The target was a bacterial peptidase C39 domain-containing protein.

Target sequence: MSLKYYPQETEYSCGPAAMRIALSGLKIEKSEEELIKLLNTSAKHGTYFQDFILLTKKLKLSYISEANSSISNLTNLLKNKYIIIICYYSKKEQCDHFSVVKKMDKENIYFSDPWFGQNHKYSLSYFQTIWRNIGRPNPAKKWFLAIKK

Starting minibinder sequence: QEEMEAIIRRAEEPDATPEELLRFKAVLMENPELYSDEQVSAYFANNPDLAARLSAALDAEEEAEEAQQ

Here is the predicted structure of the unmutated complex.
Amino acid sequence: MSLKYYPQETEYSCGPAAMRIALSGLKIEKSEEELIKLLNTSAKHGTYFQDFILLTKKLKLSYISEANSSISNLTNLLKNKYIIIICYYSKKEQCDHFSVVKKMDKENIYFSDPWFGQNHKYSLSYFQTIWRNIGRPNPAKKWFLAIKK
Amino acid sequence: QEEMEAIIRRAEEPDATPEELLRFKAVLMENPELYSDEQVSAYFANNPDLAARLSAALDAEEEAEEAQQ
């Protein structure tokens, strides 16, 4: 599967932009503006995890979504051809941030990231300390949404 | 900055408490101009046991907060 890269168009739209990148891998094309509406995204609260699930159901996609997950689970999902959206705390931006997992190896996780670029990465050791959501709107840890056609 | 460096050095000790590890994370995460993503990512790659202990401390804090709600 090939992801098309779309940078986010506003400071609060990382959820819609990540979803846009992920859907492109399933050959579904939607604009960020359209996805902002479908995901109920706003500058006040960003994007709720629940709204990702509702949209995925509306699009009739196969999906798995969980909190309290693991790196090994992400590896298995990639092997099974899922496209994965995660949410982590970005130190640089000082906020919770949505991104699309591109690949993983023994040392690193790689993203097609709507803010940091299509070749963004962290060490897995670091990622496991930031793969958690500090507060509003989504107080959870180790959350993902995995989608496939 | 000397105070921040002492907090970091303390976290590297094997007997650092969960509270000390959480303080260490706060120093790194709240000072992005001093500790770049690249530096912190590489630091944890070279200190995987510390990363695991910190992750466990974060999990325990989050579980305690959930139990009080």

All structures and changes in binding described here were predicted by a computational model, and none was measured.

Round 1 introduced E63D in helix 4 of the binder, where Glu63 only grazed the target's Lys141. The substitution was predicted to improve binding and entered the parent sequence. Asp63 formed a salt bridge with Lys141, and binder Ser55 gained contact with target Gln128, although binder Met29 and Pro32 lost some packing. The shorter side chain probably placed its charge better against the lysine.

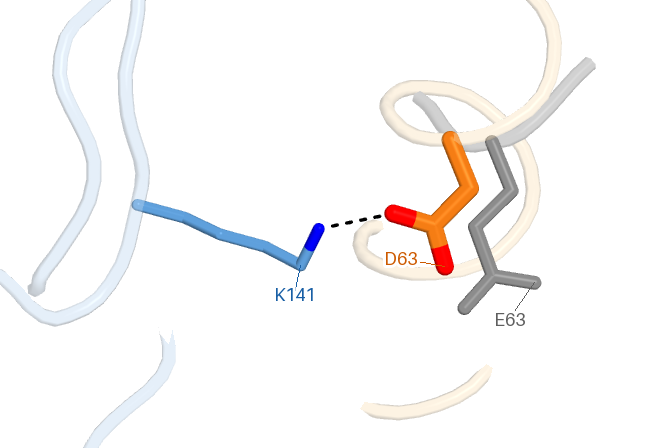
E63D beside target Lys141, with the old side chain in gray, the new one in orange and target residues in blue. In every panel, a dashed line is a polar contact in that particular model; a bond that most other predictions lack is treated as absent in the text.

Round 2 tested S55D/D59T. Ser55 had hydrogen-bonded to the target's Gln128 backbone and Arg132, while Asp59 had formed salt bridges with Arg132 and Lys142 and rested against Lys141. The pair gave a large predicted loss and was dropped. The binder adopted a different pose, with Asp55 against target Tyr48, Arg136 and Pro137, and Thr59 against target Lys44 and Arg136. Either substitution could have destabilized the original arrangement.

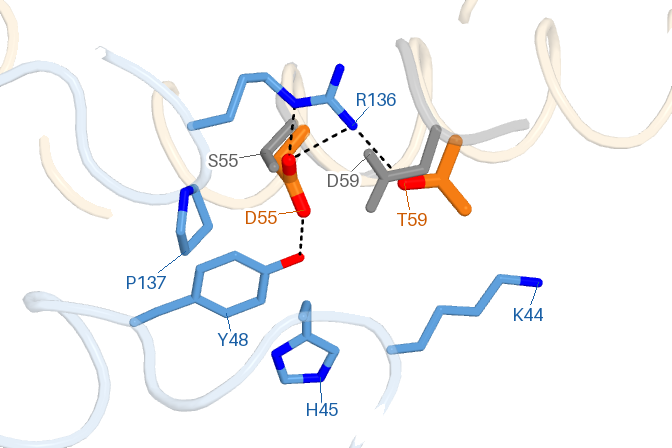
S55D/D59T near target Lys44, His45, Tyr48, Arg136 and Pro137, with the old binder laid onto the new pose.

Round 3 combined F44L/D59S, changing a helix 3 residue that lay against target Ser125 and Tyr126 as well as the salt-bridging Asp59. The variant was far inferior by the score and was discarded. No reliable binding pose emerged. Loss of the negative charge was a plausible cause, but this round could not separate it from removal of the aromatic ring.

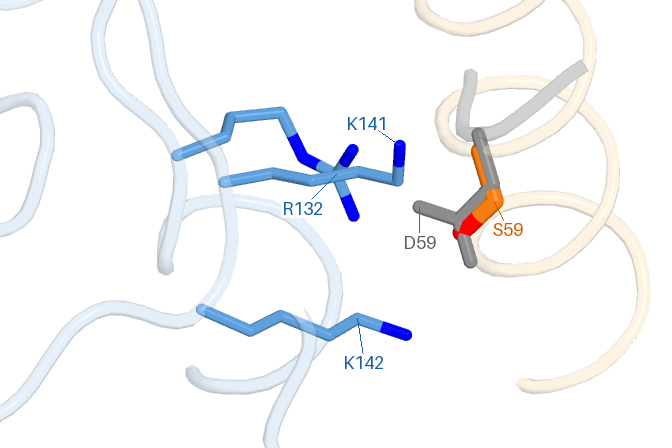
D59S overlaid on the parent's pose, near target Arg132, Lys141 and Lys142.

In round 4, A51L/D59E enlarged Ala51, which sat against target Ser125, and lengthened the acid facing Arg132 and Lys142. This was predicted to impair binding severely, and the parent sequence was kept. The model could not place the binder with confidence even though the charge was preserved. Crowding by leucine or a misplaced carboxylate could have been responsible.

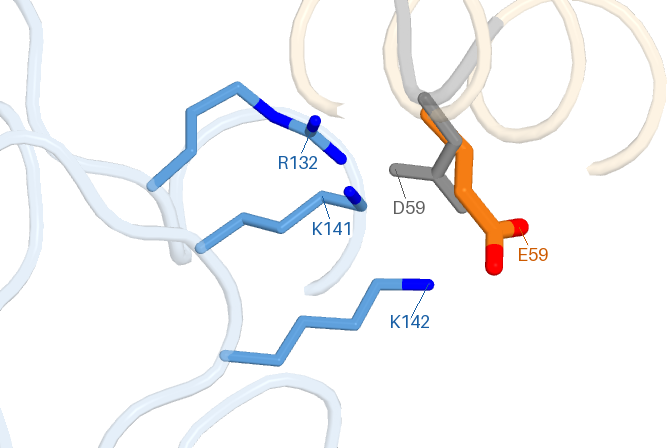
D59E overlaid on the parent's pose, near target Arg132, Lys141 and Lys142.

Round 5 applied D59T alone to the aspartate beside target Arg132, Lys141 and Lys142. A large predicted loss followed, and the substitution was rejected. The complex again lacked a dependable pose, so changing this position was enough to disrupt it. Neutral threonine cannot form salt bridges, which suggested that this basic patch needed a negative partner.

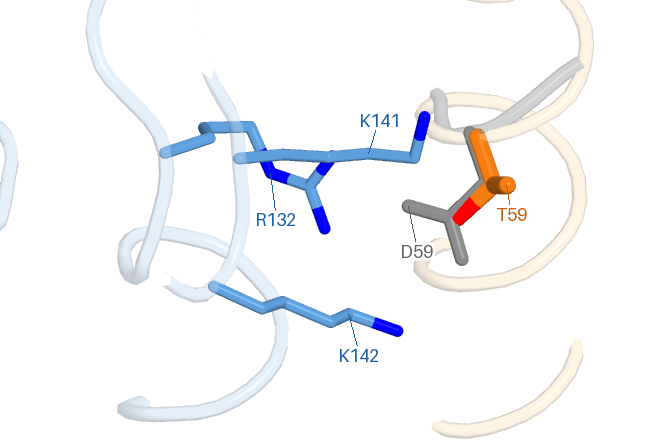
D59T overlaid on the parent's pose, near target Arg132, Lys141 and Lys142.

Round 6 examined P48V/A52D in helix 4, where Pro48 and Ala52 lightly brushed target Ser125 and Gln128, respectively. The pair was markedly inferior by the score and was not retained. Val48 stayed peripheral, and Asp52 hydrogen-bonded to Gln128. Elsewhere, binder Asp59 gained a salt bridge with target Lys141, but binder Asp37 lost its bridge to Lys91 and Met29 its backbone bond to Gln94. These distant losses may have outweighed the gains.

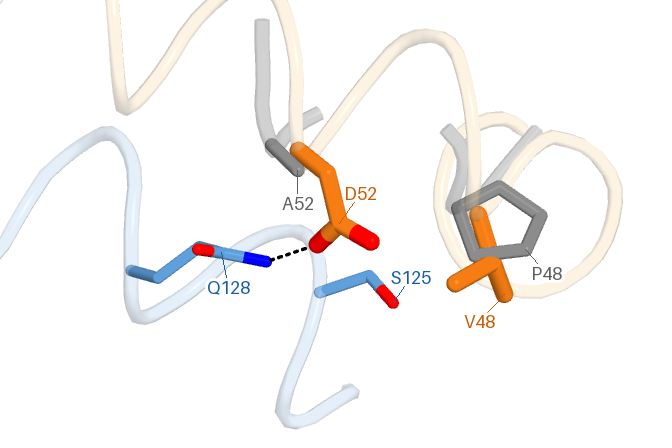
P48V/A52D beside target Ser125 and Gln128.

Round 7 made R23A in helix 2, at a residue with no persistent target contact. Predicted binding was essentially unchanged, and Arg23 was kept. Alanine was likewise out of contact, consistent with a position outside the interface.

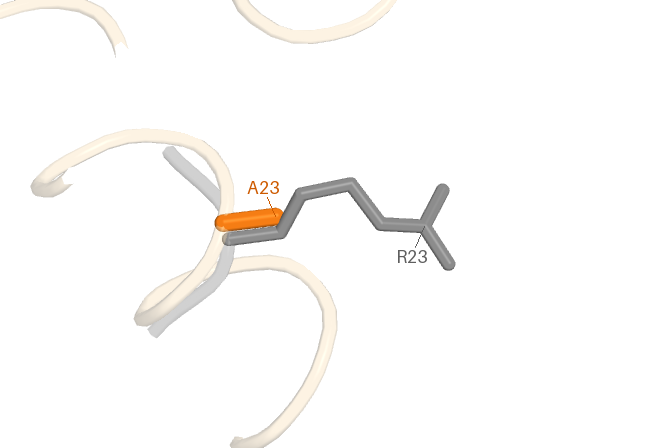
R23A, with no target residue close enough to be drawn.

Round 8 tested S41K in helix 3. Ser41 had hydrogen-bonded to both the backbone and side chain of target Ser123 and nestled against Tyr126. The substitution was predicted to impair binding greatly and was dropped. No credible pose was found, probably because a long, charged lysine could neither fit this close approach nor replace the serine hydroxyl.

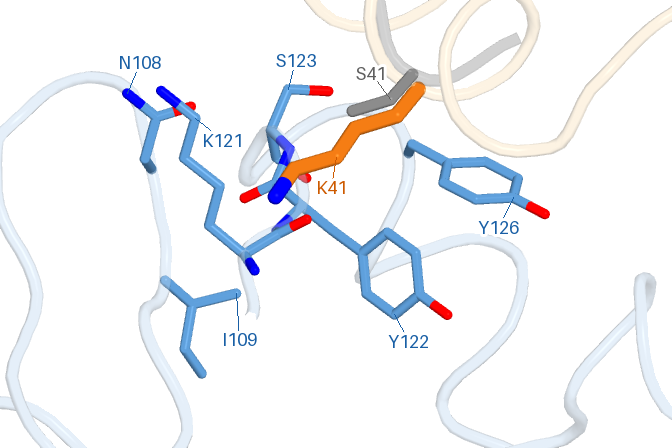
S41K overlaid on the parent's pose, near target Asn108, Ile109, Lys121, Tyr122, Ser123 and Tyr126.

Round 9 paired M29I/E62D. Met29 had lain against target Tyr89 and Lys91 and made a backbone hydrogen bond to Gln94, while Glu62 had packed against Arg132 and formed a salt bridge with it. The result was a predicted loss, and neither substitution was adopted. Ile29 kept Tyr89 but traded its packing on Lys91 for a backbone bond, and Asp62 kept only the salt bridge. Neighboring backbone bonds rearranged, and binder Asp37 lost its bridge to Lys91. Both shorter side chains may have covered the target less well.

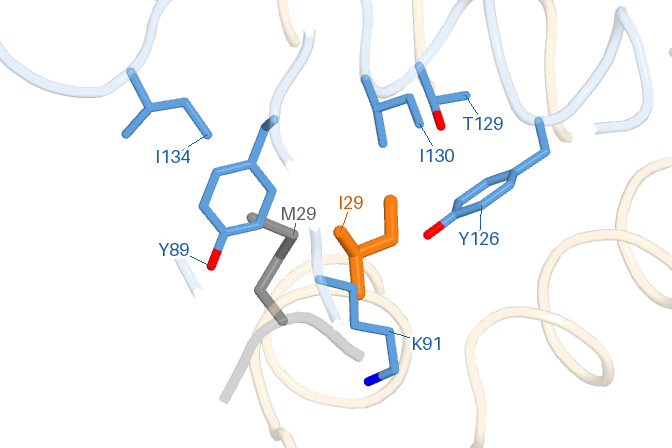
M29I near target Tyr89, Lys91, Tyr126, Thr129, Ile130 and Ile134.

In round 10, L58F replaced a helix 4 leucine that rested on target Thr129 and Arg132. The variant scored far below the parent sequence and was set aside. Its placement on the target was uncertain, suggesting that the larger, rigid ring did not fit the space leucine occupied.

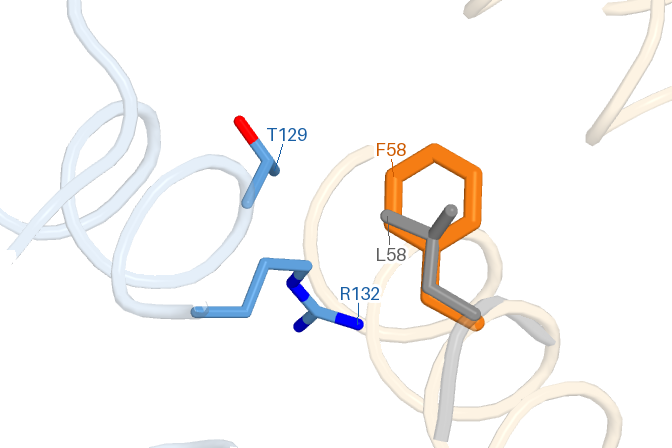
L58F beside target Thr129 and Arg132.

Round 11 introduced D37M in helix 3, where Asp37 formed a salt bridge with target Lys91 and lay against Tyr122. A large loss was predicted, so aspartate remained. The variant had no reliable pose, and a hydrophobic side chain was presumably a poor partner for the lysine's charge.

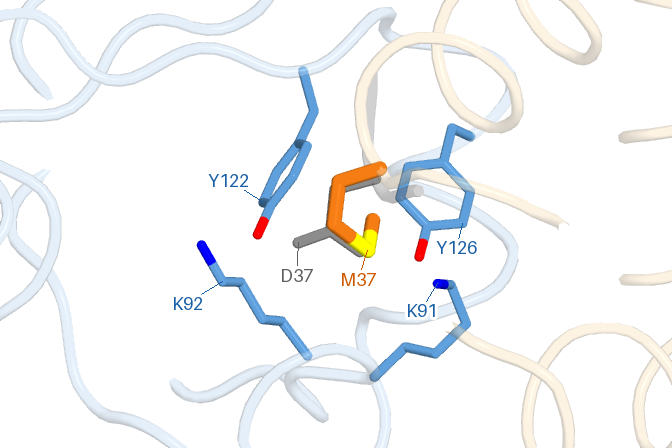
D37M overlaid on the parent's pose, near target Lys91, Lys92, Tyr122 and Tyr126.

Round 12 tried D37T at the same contact with target Lys91 and Tyr122. This too was predicted to impair binding severely and was rejected. The model again failed to settle on a pose, implying that a small polar group could not stand in for the carboxylate.

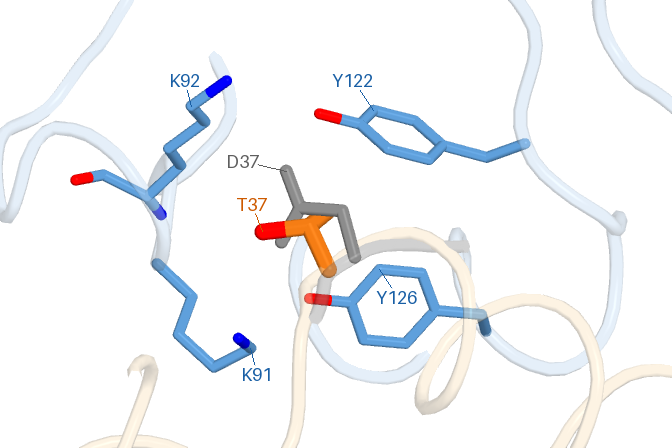
D37T overlaid on the parent's pose, near target Lys91, Lys92, Tyr122 and Tyr126.

Round 13 made A45N, at a helix 3 residue in marginal contact with target Ser123 and Ser125. The variant was far inferior by the score and was discarded. Asn45 also skimmed target Glu107 and Asn108 but formed no firm interaction. Despite some gains elsewhere, binder Ser41 lost its bond to the Ser123 side chain and its packing on Tyr126. The added bulk may have nudged helix 3 out of position.

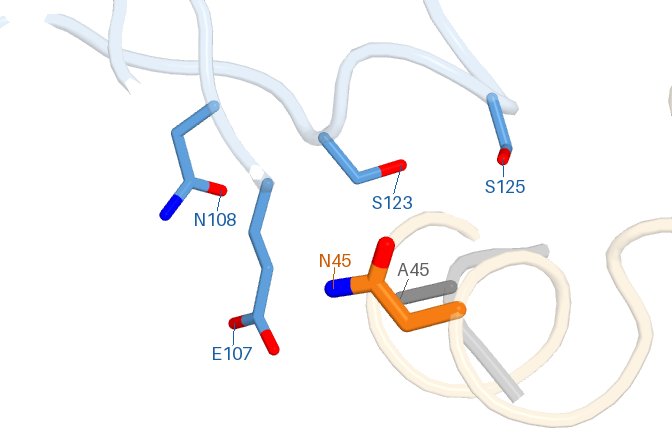
A45N near target Glu107, Asn108, Ser123 and Ser125.

Round 14 applied A51Y to the alanine seated against target Ser125. It produced a large predicted loss and was not carried forward. No trustworthy pose was obtained. Tyrosine was probably too large to lie so close to the target helix, an explanation that could also cover the leucine of round 4.

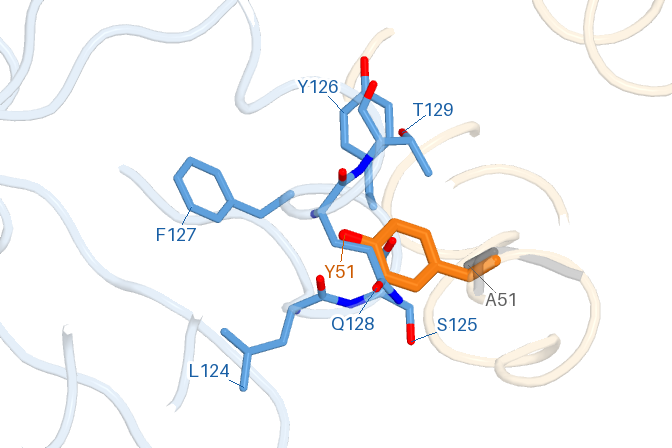
A51Y overlaid on the parent's pose, beside target residues Leu124 to Thr129.

Round 15 tested A52V, where alanine had only a faint contact with target Gln128. The score showed no appreciable change, and the parent sequence stood. Valine touched Gln128 just as lightly, so the extra hydrophobic bulk appeared to be tolerated without contributing.

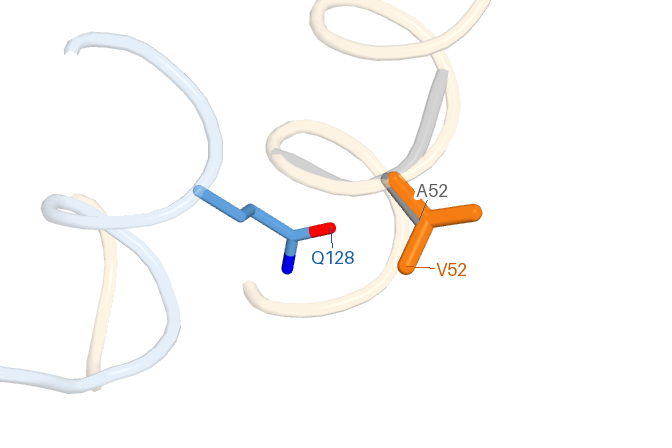
A52V beside target Gln128.

Round 16 combined Q1N/A52N, changing the N-terminal residue, which had no lasting target contact, and the alanine near target Gln128. The pair gave a predicted gain, and both substitutions joined E63D in the parent sequence. Asn1 stayed out of contact, whereas Asn52 hydrogen-bonded to Gln128, and binder Ser55 lost its bond to Arg132. Asn52 was the likelier contributor, although it was not tested alone. Asp52 had also bonded to Gln128 in round 6, so its charge or the accompanying P48V may have accounted for the different outcome.

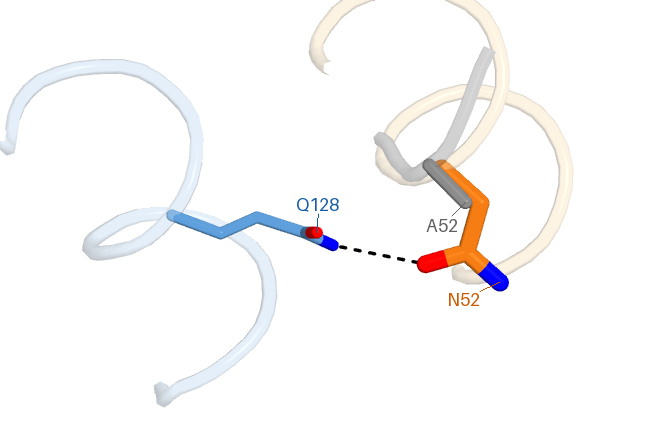
A52N beside target Gln128.

Round 17 examined D37N. In the updated parent sequence, Asp37 formed a salt bridge with target Lys91 and both packed against and hydrogen-bonded to Tyr122. The substitution was predicted to impair binding greatly and was dropped. Like methionine and threonine, asparagine left the pose unresolved. Because it nearly matches aspartate in shape, the missing negative charge was the most likely common cause.

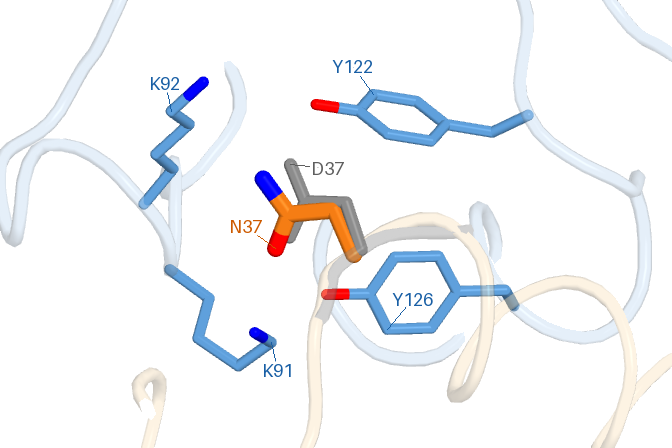
D37N overlaid on the parent's pose, near target Lys91, Lys92, Tyr122 and Tyr126.

Round 18 introduced K25Y in helix 2, where Lys25 held its positive charge close to that of target Arg132. The variant was superior by the score and became the parent sequence. Tyr25 lay against Thr129 and hydrogen-bonded to its backbone. Binder Met29 regained contact with target Ile130, and the Asp37 hydrogen bond moved from Tyr122 to Tyr126. Relief of charge repulsion and added packing probably both contributed.

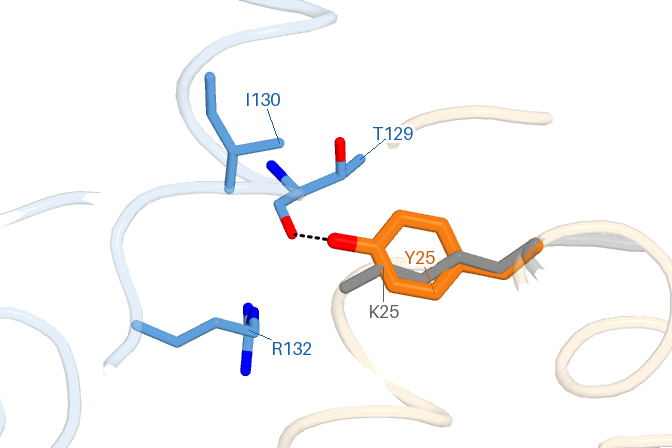
K25Y near target Thr129, Ile130 and Arg132.

Round 19 applied F44L alone to the phenylalanine lying on target Ser125 and Tyr126. The prediction showed neither a clear gain nor a clear loss, and Phe44 was kept. Leucine maintained both contacts, although binder Pro32 lost its packing on target Gln94. An aromatic ring therefore seemed unnecessary here, which pointed to D59S as the main problem in round 3, albeit in a different parent sequence.

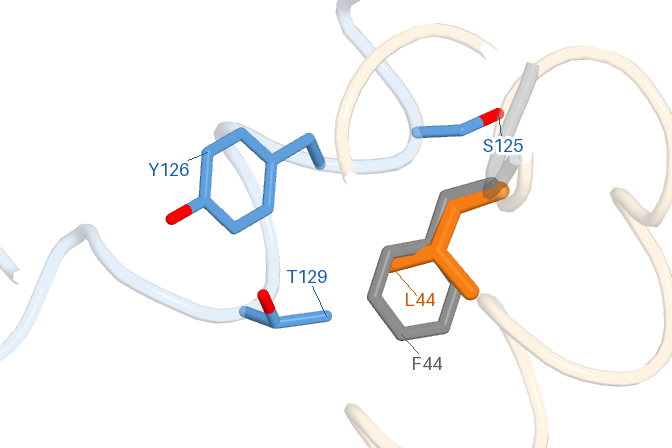
F44L near target Ser125, Tyr126 and Thr129.

The best design was the round 18 variant, carrying Q1N/K25Y/A52N/E63D. It had a confidently modelled interface and a large predicted gain over the starting design.

Final sequence: NEEMEAIIRRAEEPDATPEELLRFYAVLMENPELYSDEQVSAYFANNPDLANRLSAALDAEEDAEEAQQ

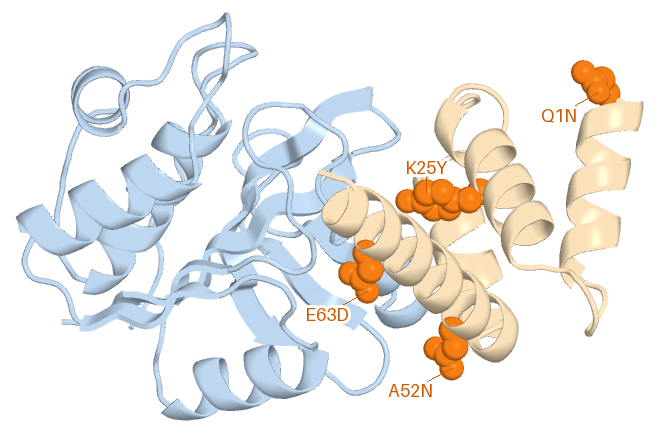
The final complex, with the target in pale blue, the binder in pale orange and the side chains that differ from the start as orange spheres.

Overall, the predictions favored a binder that paired acidic residues with the target's two basic sites and fitted closely against the helix between them. Binder Asp37 faced target Lys91, while Asp59, Glu62 and Asp63 engaged the patch formed by Arg132, Lys141 and Lys142. Along the target's Ser123 to Ile130 stretch, the model preferred small residues at binder positions 41, 45 and 51, with serine at 41 for hydrogen bonding. It accepted phenylalanine or leucine at 44 and preferred leucine to phenylalanine at 58. Tyr25 was favored against target Thr129, as, less certainly, was Asn52 beside Gln128. The best design also retained Met29 against target Tyr89, Lys91 and Ile130, and Ser55 against Gln128. The predictions argued against neutral residues at 37 or 59, added bulk at 41, 45, 51 or 58, and a positive charge at 25 next to the target's Arg132.